Engineer: The target is a putative membrane protein from Criblamydia sequanensis.

Target sequence: MNYISDFFLFIVATLAGNWLWQLWLDKREAKIQKAKTLKDFLAKIQSCILELEYNAAPGIGGPRSLFKLTAQEQLLHSTEVSLLGEELANSLKQLVIEAGVANGEYSMKGPGGVKGMSNLLKASLQKKSEELQT

Starting binder: SDDDEEFERLKREFDEHLEEEKREMRRLAEKYGVDFEELFDFDFEFDSPEDIRRKGRFLKEFYKLFKDLFA

Here is the predicted structure of the unmutated complex.
């Protein structure tokens, strides 16, 4: 009677222990992967900030020095783009459209609000990056 | 032609709307010691009514983002 109960309890405890250990390992691995994904996304945000800073510089946005869009498009096409929020992502999309049109026109007058928008999005992305790190 | 007059009317309406939004943005920028015209140069040229509509969407997003940061 006692030996049978103890044996059954030992089997149940061992199975429960193994199951709990596997759950913990799965949670830990998911947490590590999520941290890596976030770190990579934050690096894309930083690259985009640098590109926006470049585009806002004097003389950029003409025949000699077109607006750069690679980092902005990379951020917009990332799987984690929802972390920016819909409004911020939409603002960035509109900037990319207008900067692309200005590049195609090769016009010194074409860059109107693009530099201003680049400055606003730089500031907003800096704020978002800080929010995501806390 | 009627199309040319409509295009010129749309340009005037856009410019009036832009100036209204610029006044508010200028007031907010001054609060933080920012020269609005130096940082936010709006020199829009239009080739077509579609161009006006596209730049109108851009301005709408600009204004939303500006208000979020400065208001």

All structures and binding effects discussed here are computed, not measured.

The first variant combines L39Q, D43E and L65F. Binder loop residues Leu39 and Asp43 only graze the target, while Leu65 in helix 2 rests against target Leu120, Leu121 and Ser124. Do these mutations improve the binder?

Analyst: It appears not; predicted binding worsens sharply, with no reliable pose. Phenylalanine may be too bulky at 65, but the loop mutations could also be responsible.

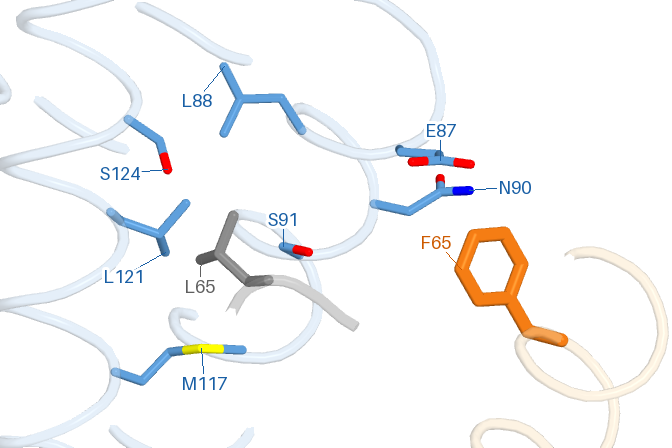
L65F overlaid on the earlier pose, with the old side chain gray, the new one orange and target residues, including Leu121 and Ser124, blue. These views use one predicted model apiece and draw its polar contacts as dashes; the discussion ignores those that don't recur across predictions.

Engineer: Binder Leu18 in helix 1 and Lys60 in helix 2 make no lasting target contact, and Leu39 brushes target Gly116 and Asn119. True or false: L18Q, L39Y and K60N would boost affinity.

Analyst: False; predicted affinity falls steeply, and no credible complex forms. Losing Leu18 might weaken the binder's own core, though no mutation is isolated.

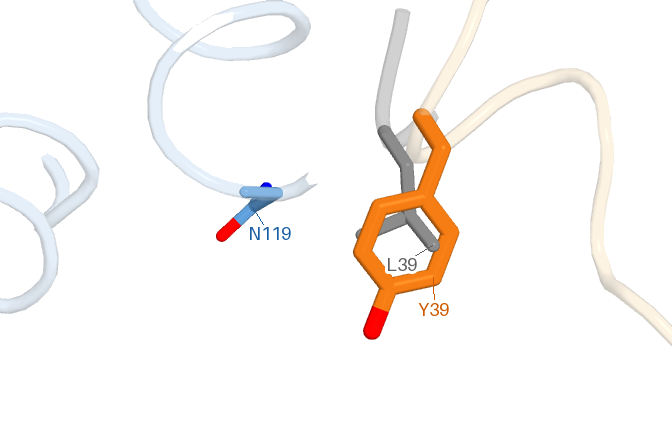
L39Y overlaid on the earlier pose, beside target Asn119.

Engineer: Binder loop residue Phe40 lies against target Gly116 and Leu120, and Leu69 in helix 2 against target Leu120, Ala123 and Ser124. How do F40Y and L69Q affect the favourability of binding?

Analyst: It is predicted to drop greatly, leaving the pose uncertain. Both mutations add polarity around target Leu120, which probably prefers hydrophobic neighbours.

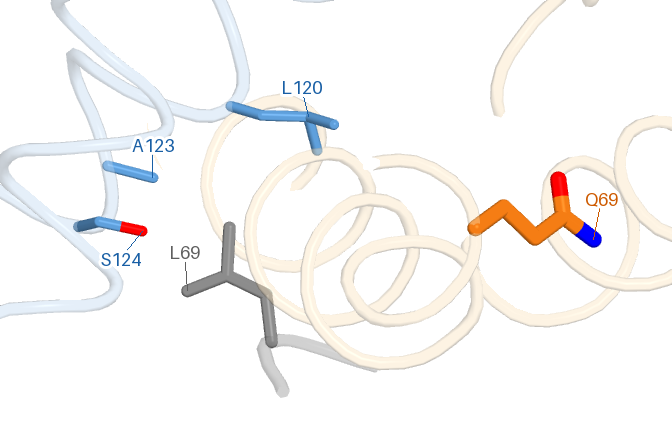
L69Q overlaid on the earlier pose, near target Leu120, Ala123 and Ser124.

Engineer: In helix 2, Glu61 hydrogen-bonds to target Ser91 and touches Gln94, while binder Leu65 meets target Leu120, Leu121 and Ser124. Evaluate E61A with L65Q against the running best.

Analyst: It probably outperforms the reference in predicted binding, and becomes the running best. Ala61 still touches both target residues, bonding to Ser91 through the backbone. Gln65 contacts target Leu88, Ser91, Leu120 and Leu121 and hydrogen-bonds to Ser124, which binder Leu69 stops touching. Glutamine may suit this hydrophobic patch with polar edges, but either mutation could supply the gain.

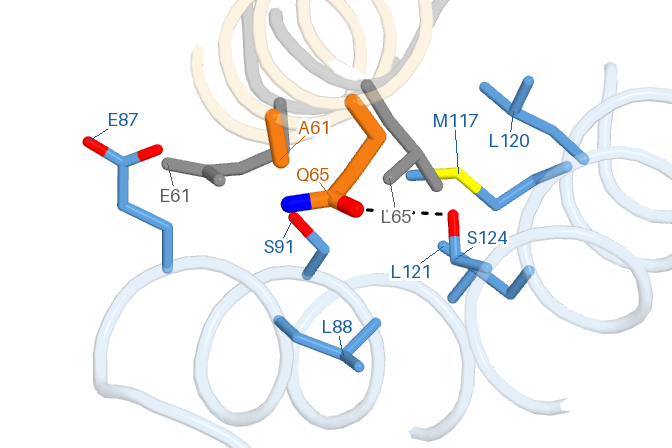
L65Q and E61A with target Leu88, Ser91, Leu120, Leu121 and Ser124.

Engineer: Binder Phe40 now touches target Gly116. In helix 2, Arg57 skims target Gln94, and Phe62 sits on target Met117 and Leu120. Do F40V, R57S and F62Y give the target a stronger partner?

Analyst: No, a much weaker one is predicted. Val40 loses steady contact, Ser57 still skims target Gln94, and Tyr62 keeps its partners while adding target Gly116. The smaller loop residue or a poorly accommodated tyrosine hydroxyl could be the cost.

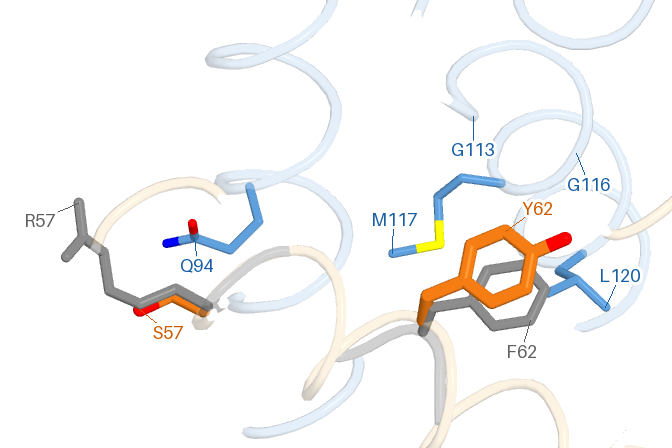
F62Y and R57S with target Gln94, Gly116, Met117 and Leu120.

Engineer: Binder loop residue Phe46 has no steady target contact, Phe62 covers target Met117 and Leu120, and Asp68 in helix 2 just reaches target Lys127. F46Y, F62W and D68R: good idea or bad?

Analyst: Bad idea; modelled binding drops heavily, without a dependable pose. Tryptophan might crowd the interface, and arginine might repel target Lys127.

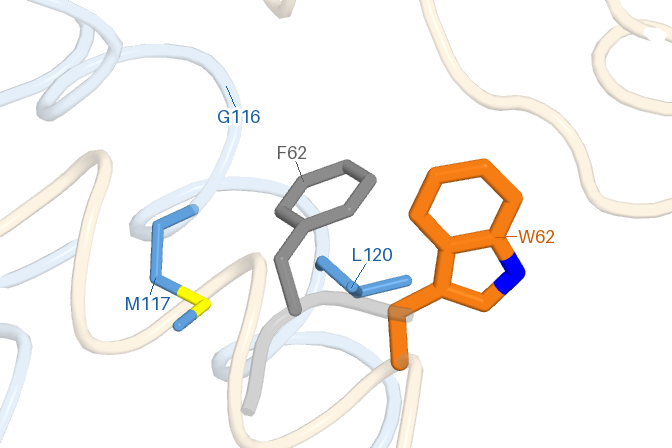
F62W overlaid on the earlier pose, near target Gly116, Met117 and Leu120.

Engineer: In helix 2, Lys55 forms a salt bridge with target Glu98. Binder Phe58, a turn from Phe62, contacts target Gln94, Leu95, Glu98, Gly113 and Met117. Is the binder improved by K55H, F58T and F62V?

Analyst: It appears not; predicted binding is far worse, and the placement is unresolved. Replacing two central rings with small, beta-branched residues likely costs packing and helix stability, and the salt bridge may go too.

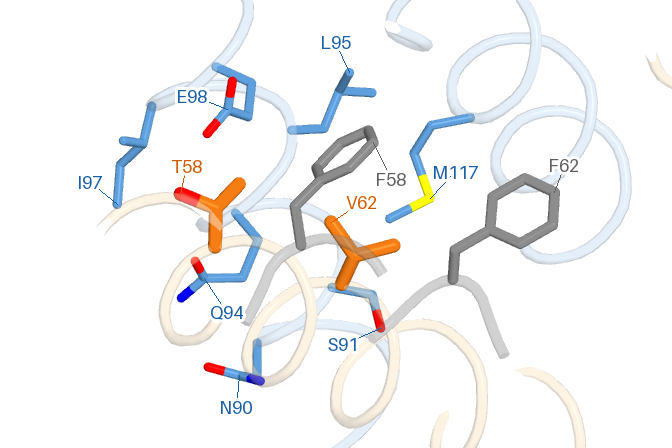
F58T and F62V overlaid on the earlier pose, near target Gln94, Leu95, Glu98 and Met117.

Engineer: In the binder's loop, Phe44 has no regular target partner and Glu45 leans on target Lys109. Binder Phe62 still covers target Met117 and Leu120. True or false: F44Q, E45K and F62L would raise affinity.

Analyst: False; computed affinity plunges, and no pose is convincing. Lysine could repel target Lys109, and losing either ring could disturb packing.

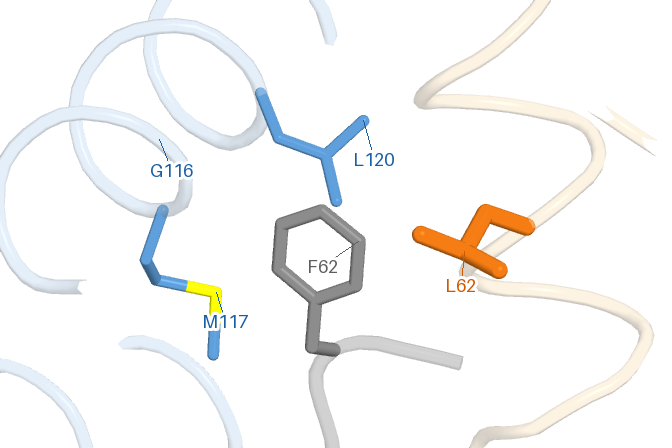
F62L overlaid on the earlier pose, near target Gly116, Met117 and Leu120.

Engineer: Binder Ala61 sits against target Ser91 and Gln94, with a backbone hydrogen bond to the serine. How does A61H alone affect the favourability of binding?

Analyst: It goes far down in the prediction, with no settled pose. A rigid ring may fit poorly here, and histidine favours helices less than either alanine or the original glutamate.

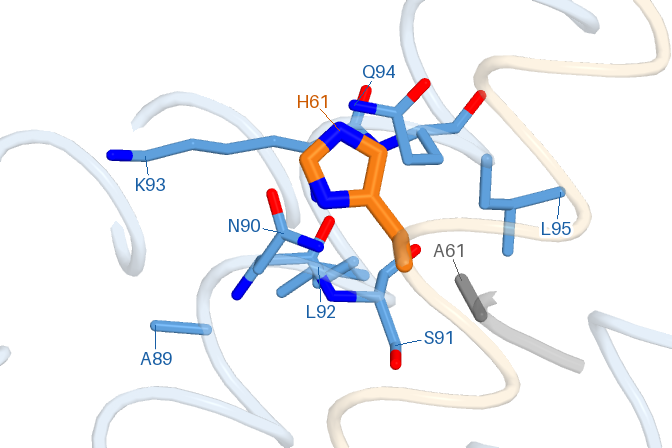
A61H overlaid on the earlier pose, near target Asn90, Ser91 and Gln94.

Engineer: Arg54 in helix 2 lies along target Ile97 and Val101 and pairs with Glu98, while binder Ala61 adjoins target Ser91 and Gln94. Evaluate R54K with A61P.

Analyst: It probably underperforms the running best by a wide margin, with no trustworthy predicted complex. Proline likely disrupts the helix, so the lysine cannot be judged separately.

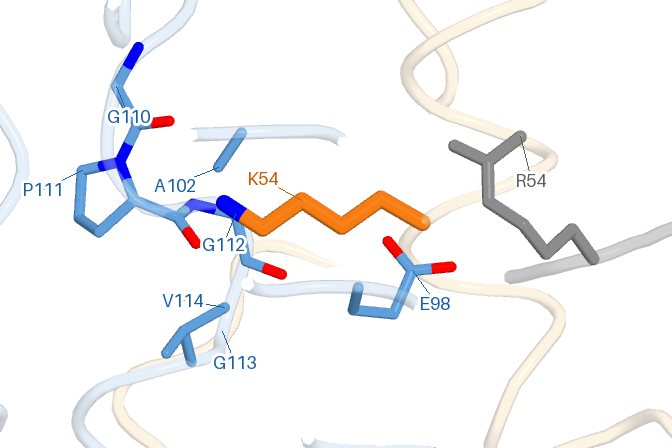
R54K overlaid on the earlier pose, near target Glu98, Gly113 and Val114.

Engineer: Binder Leu69 currently touches target Leu120 and Ala123. Does L69E give the target a stronger partner?

Analyst: No, a far weaker one is expected, and its position is uncertain. Burying a charge against those nonpolar residues is probably costly, even with target Lys127 nearby.

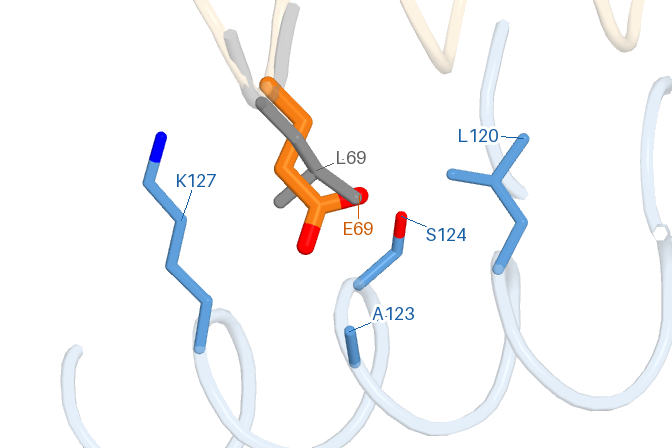
L69E overlaid on the earlier pose, near target Leu120, Ala123 and Lys127.

Engineer: Back to binder Ala61, beside target Ser91 and Gln94. A61S: good idea or bad for binding?

Analyst: Bad idea; predicted binding falls sharply, without a clear pose. Size alone cannot explain that, since glutamate fits in the starting design. Serine, like histidine and proline, is a poorer helix former, which may be the common cause.

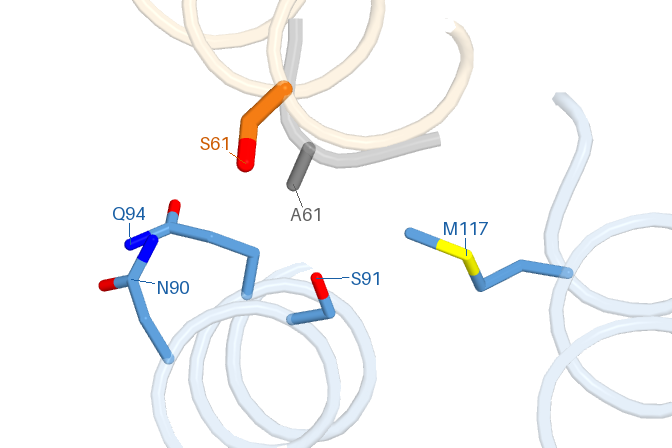
A61S overlaid on the earlier pose, near target Ser91 and Gln94.

Engineer: Binder loop residue Leu39 makes only glancing contact with target Asn119. Is the binder improved by L39Y alone?

Analyst: It appears so; predicted binding improves, and this becomes the running best. Tyr39 lies against target Asn119 and Leu120, probably because its ring reaches surface that leucine cannot. The earlier loss with L39Y therefore likely reflects L18Q, K60N or the different background.

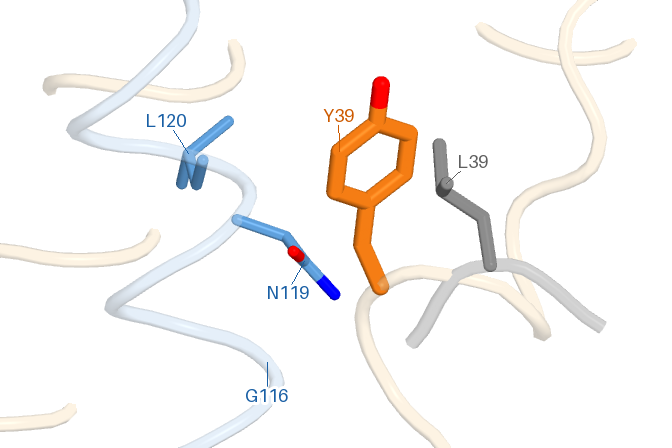
L39Y with target Gly116, Asn119 and Leu120.

Engineer: Binder Lys55 forms its salt bridge with target Glu98, and Leu69 now rests on target Ala123. True or false: K55R with L69Q would boost affinity.

Analyst: False; predicted affinity drops greatly, and the binder shifts. Arg55 only brushes target Glu98 and Lys109, while Gln69 hydrogen-bonds to the backbone of target Leu120. Binder Tyr39 loses target Asn119, Gln65 loses target Leu88, and Ala61 loses its bond to target Ser91. The new hydrogen bond apparently cannot repay the lost salt bridge and packing.

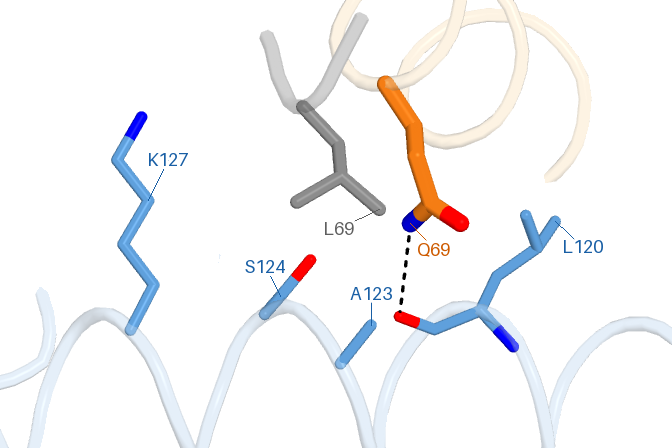
L69Q with target Leu120, Ala123, Ser124 and Lys127.

Engineer: Binder Arg26 and Tyr32 in helix 1 and Gly56 in helix 2 have no persistent target contacts. How do R26E, Y32R and G56A affect the favourability of binding?

Analyst: It is predicted to rise, making this the running best. The new residues also lack steady target contacts, but binder Asp41 gains packing against target Gly113, and Leu69 regains target Leu120 and Ser124. The contacts do not reveal the cause. Alanine may stabilise helix 2, though its contribution is not isolated.

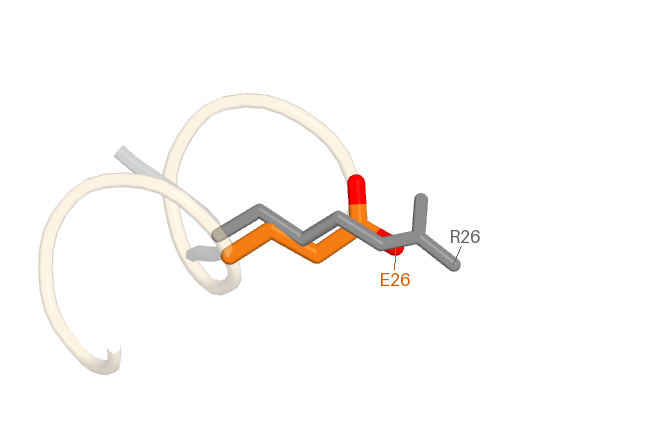
R26E, with no target residue close enough to be drawn.

Engineer: Binder loop residue Glu38 makes a backbone hydrogen bond to target Asn119. Evaluate E38Q.

Analyst: It probably matches the running best in predicted binding, so Glu38 stays. Gln38 keeps the same backbone bond, which suggests that the side chain's charge matters little.

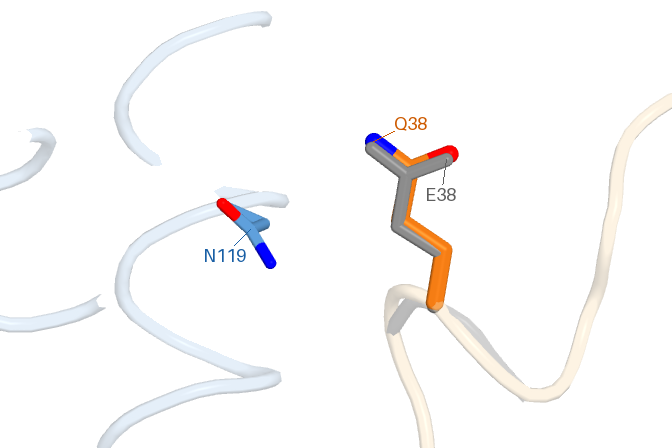
E38Q with target Asn119.

Engineer: Binder loop residue Phe42 scarcely reaches target Gly112 and Gly113. Does F42S give the target a stronger partner?

Analyst: No, a much weaker one is predicted, with no reliable placement. Such faint contacts do not explain the loss; the ring may support the loop's own shape.

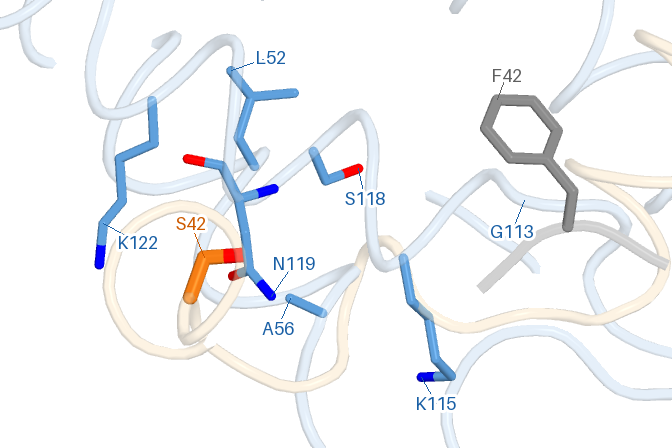
F42S overlaid on the earlier pose, near target Gly113, Lys115 and Asn119.

Engineer: Which design is best overall?

Analyst: The one carrying R26E, Y32R, L39Y, G56A, E61A and L65Q. It has a confidently modelled interface and is predicted to bind far better than the start.

Final sequence: SDDDEEFERLKREFDEHLEEEKREMERLAEKRGVDFEEYFDFDFEFDSPEDIRRKARFLKAFYKQFKDLFA

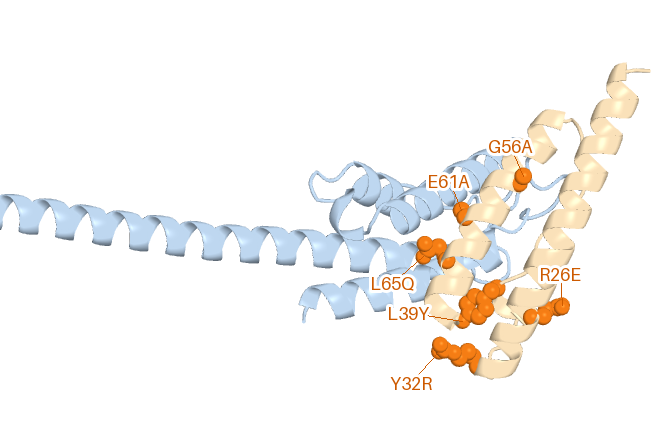
The final complex, with the target pale blue, the binder pale orange and side chains that differ from the start as orange spheres.

Engineer: What does this target want from a binder?

Analyst: The predictions favour a helix with a largely hydrophobic face: Phe58 against target Leu95 and Met117, Phe62 and Phe66 around target Leu120, and Leu69 extending to target Ala123. Within that face, they favour helix-forming alanine at 61 together with glutamine at 65, which both packs and hydrogen-bonds to target Ser124.

Around it, binder Arg54, Asp47 and Asp68 form salt bridges with target Glu98, Lys109 and Lys127, respectively. In the loop, tyrosine at 39 covers target Asn119 and Leu120, Asp41 bonds to the backbone of target Gly116, and position 38 accepts glutamate or glutamine.

Single mutations argue against glutamate at 69, histidine or serine at 61, and serine at 42. Every variant replacing Phe40, Phe58 or Phe62, or putting glutamine at 69, also fares much worse in prediction, though always alongside other mutations. Residues with little target contact deserve care too, since they may hold the binding surface in shape.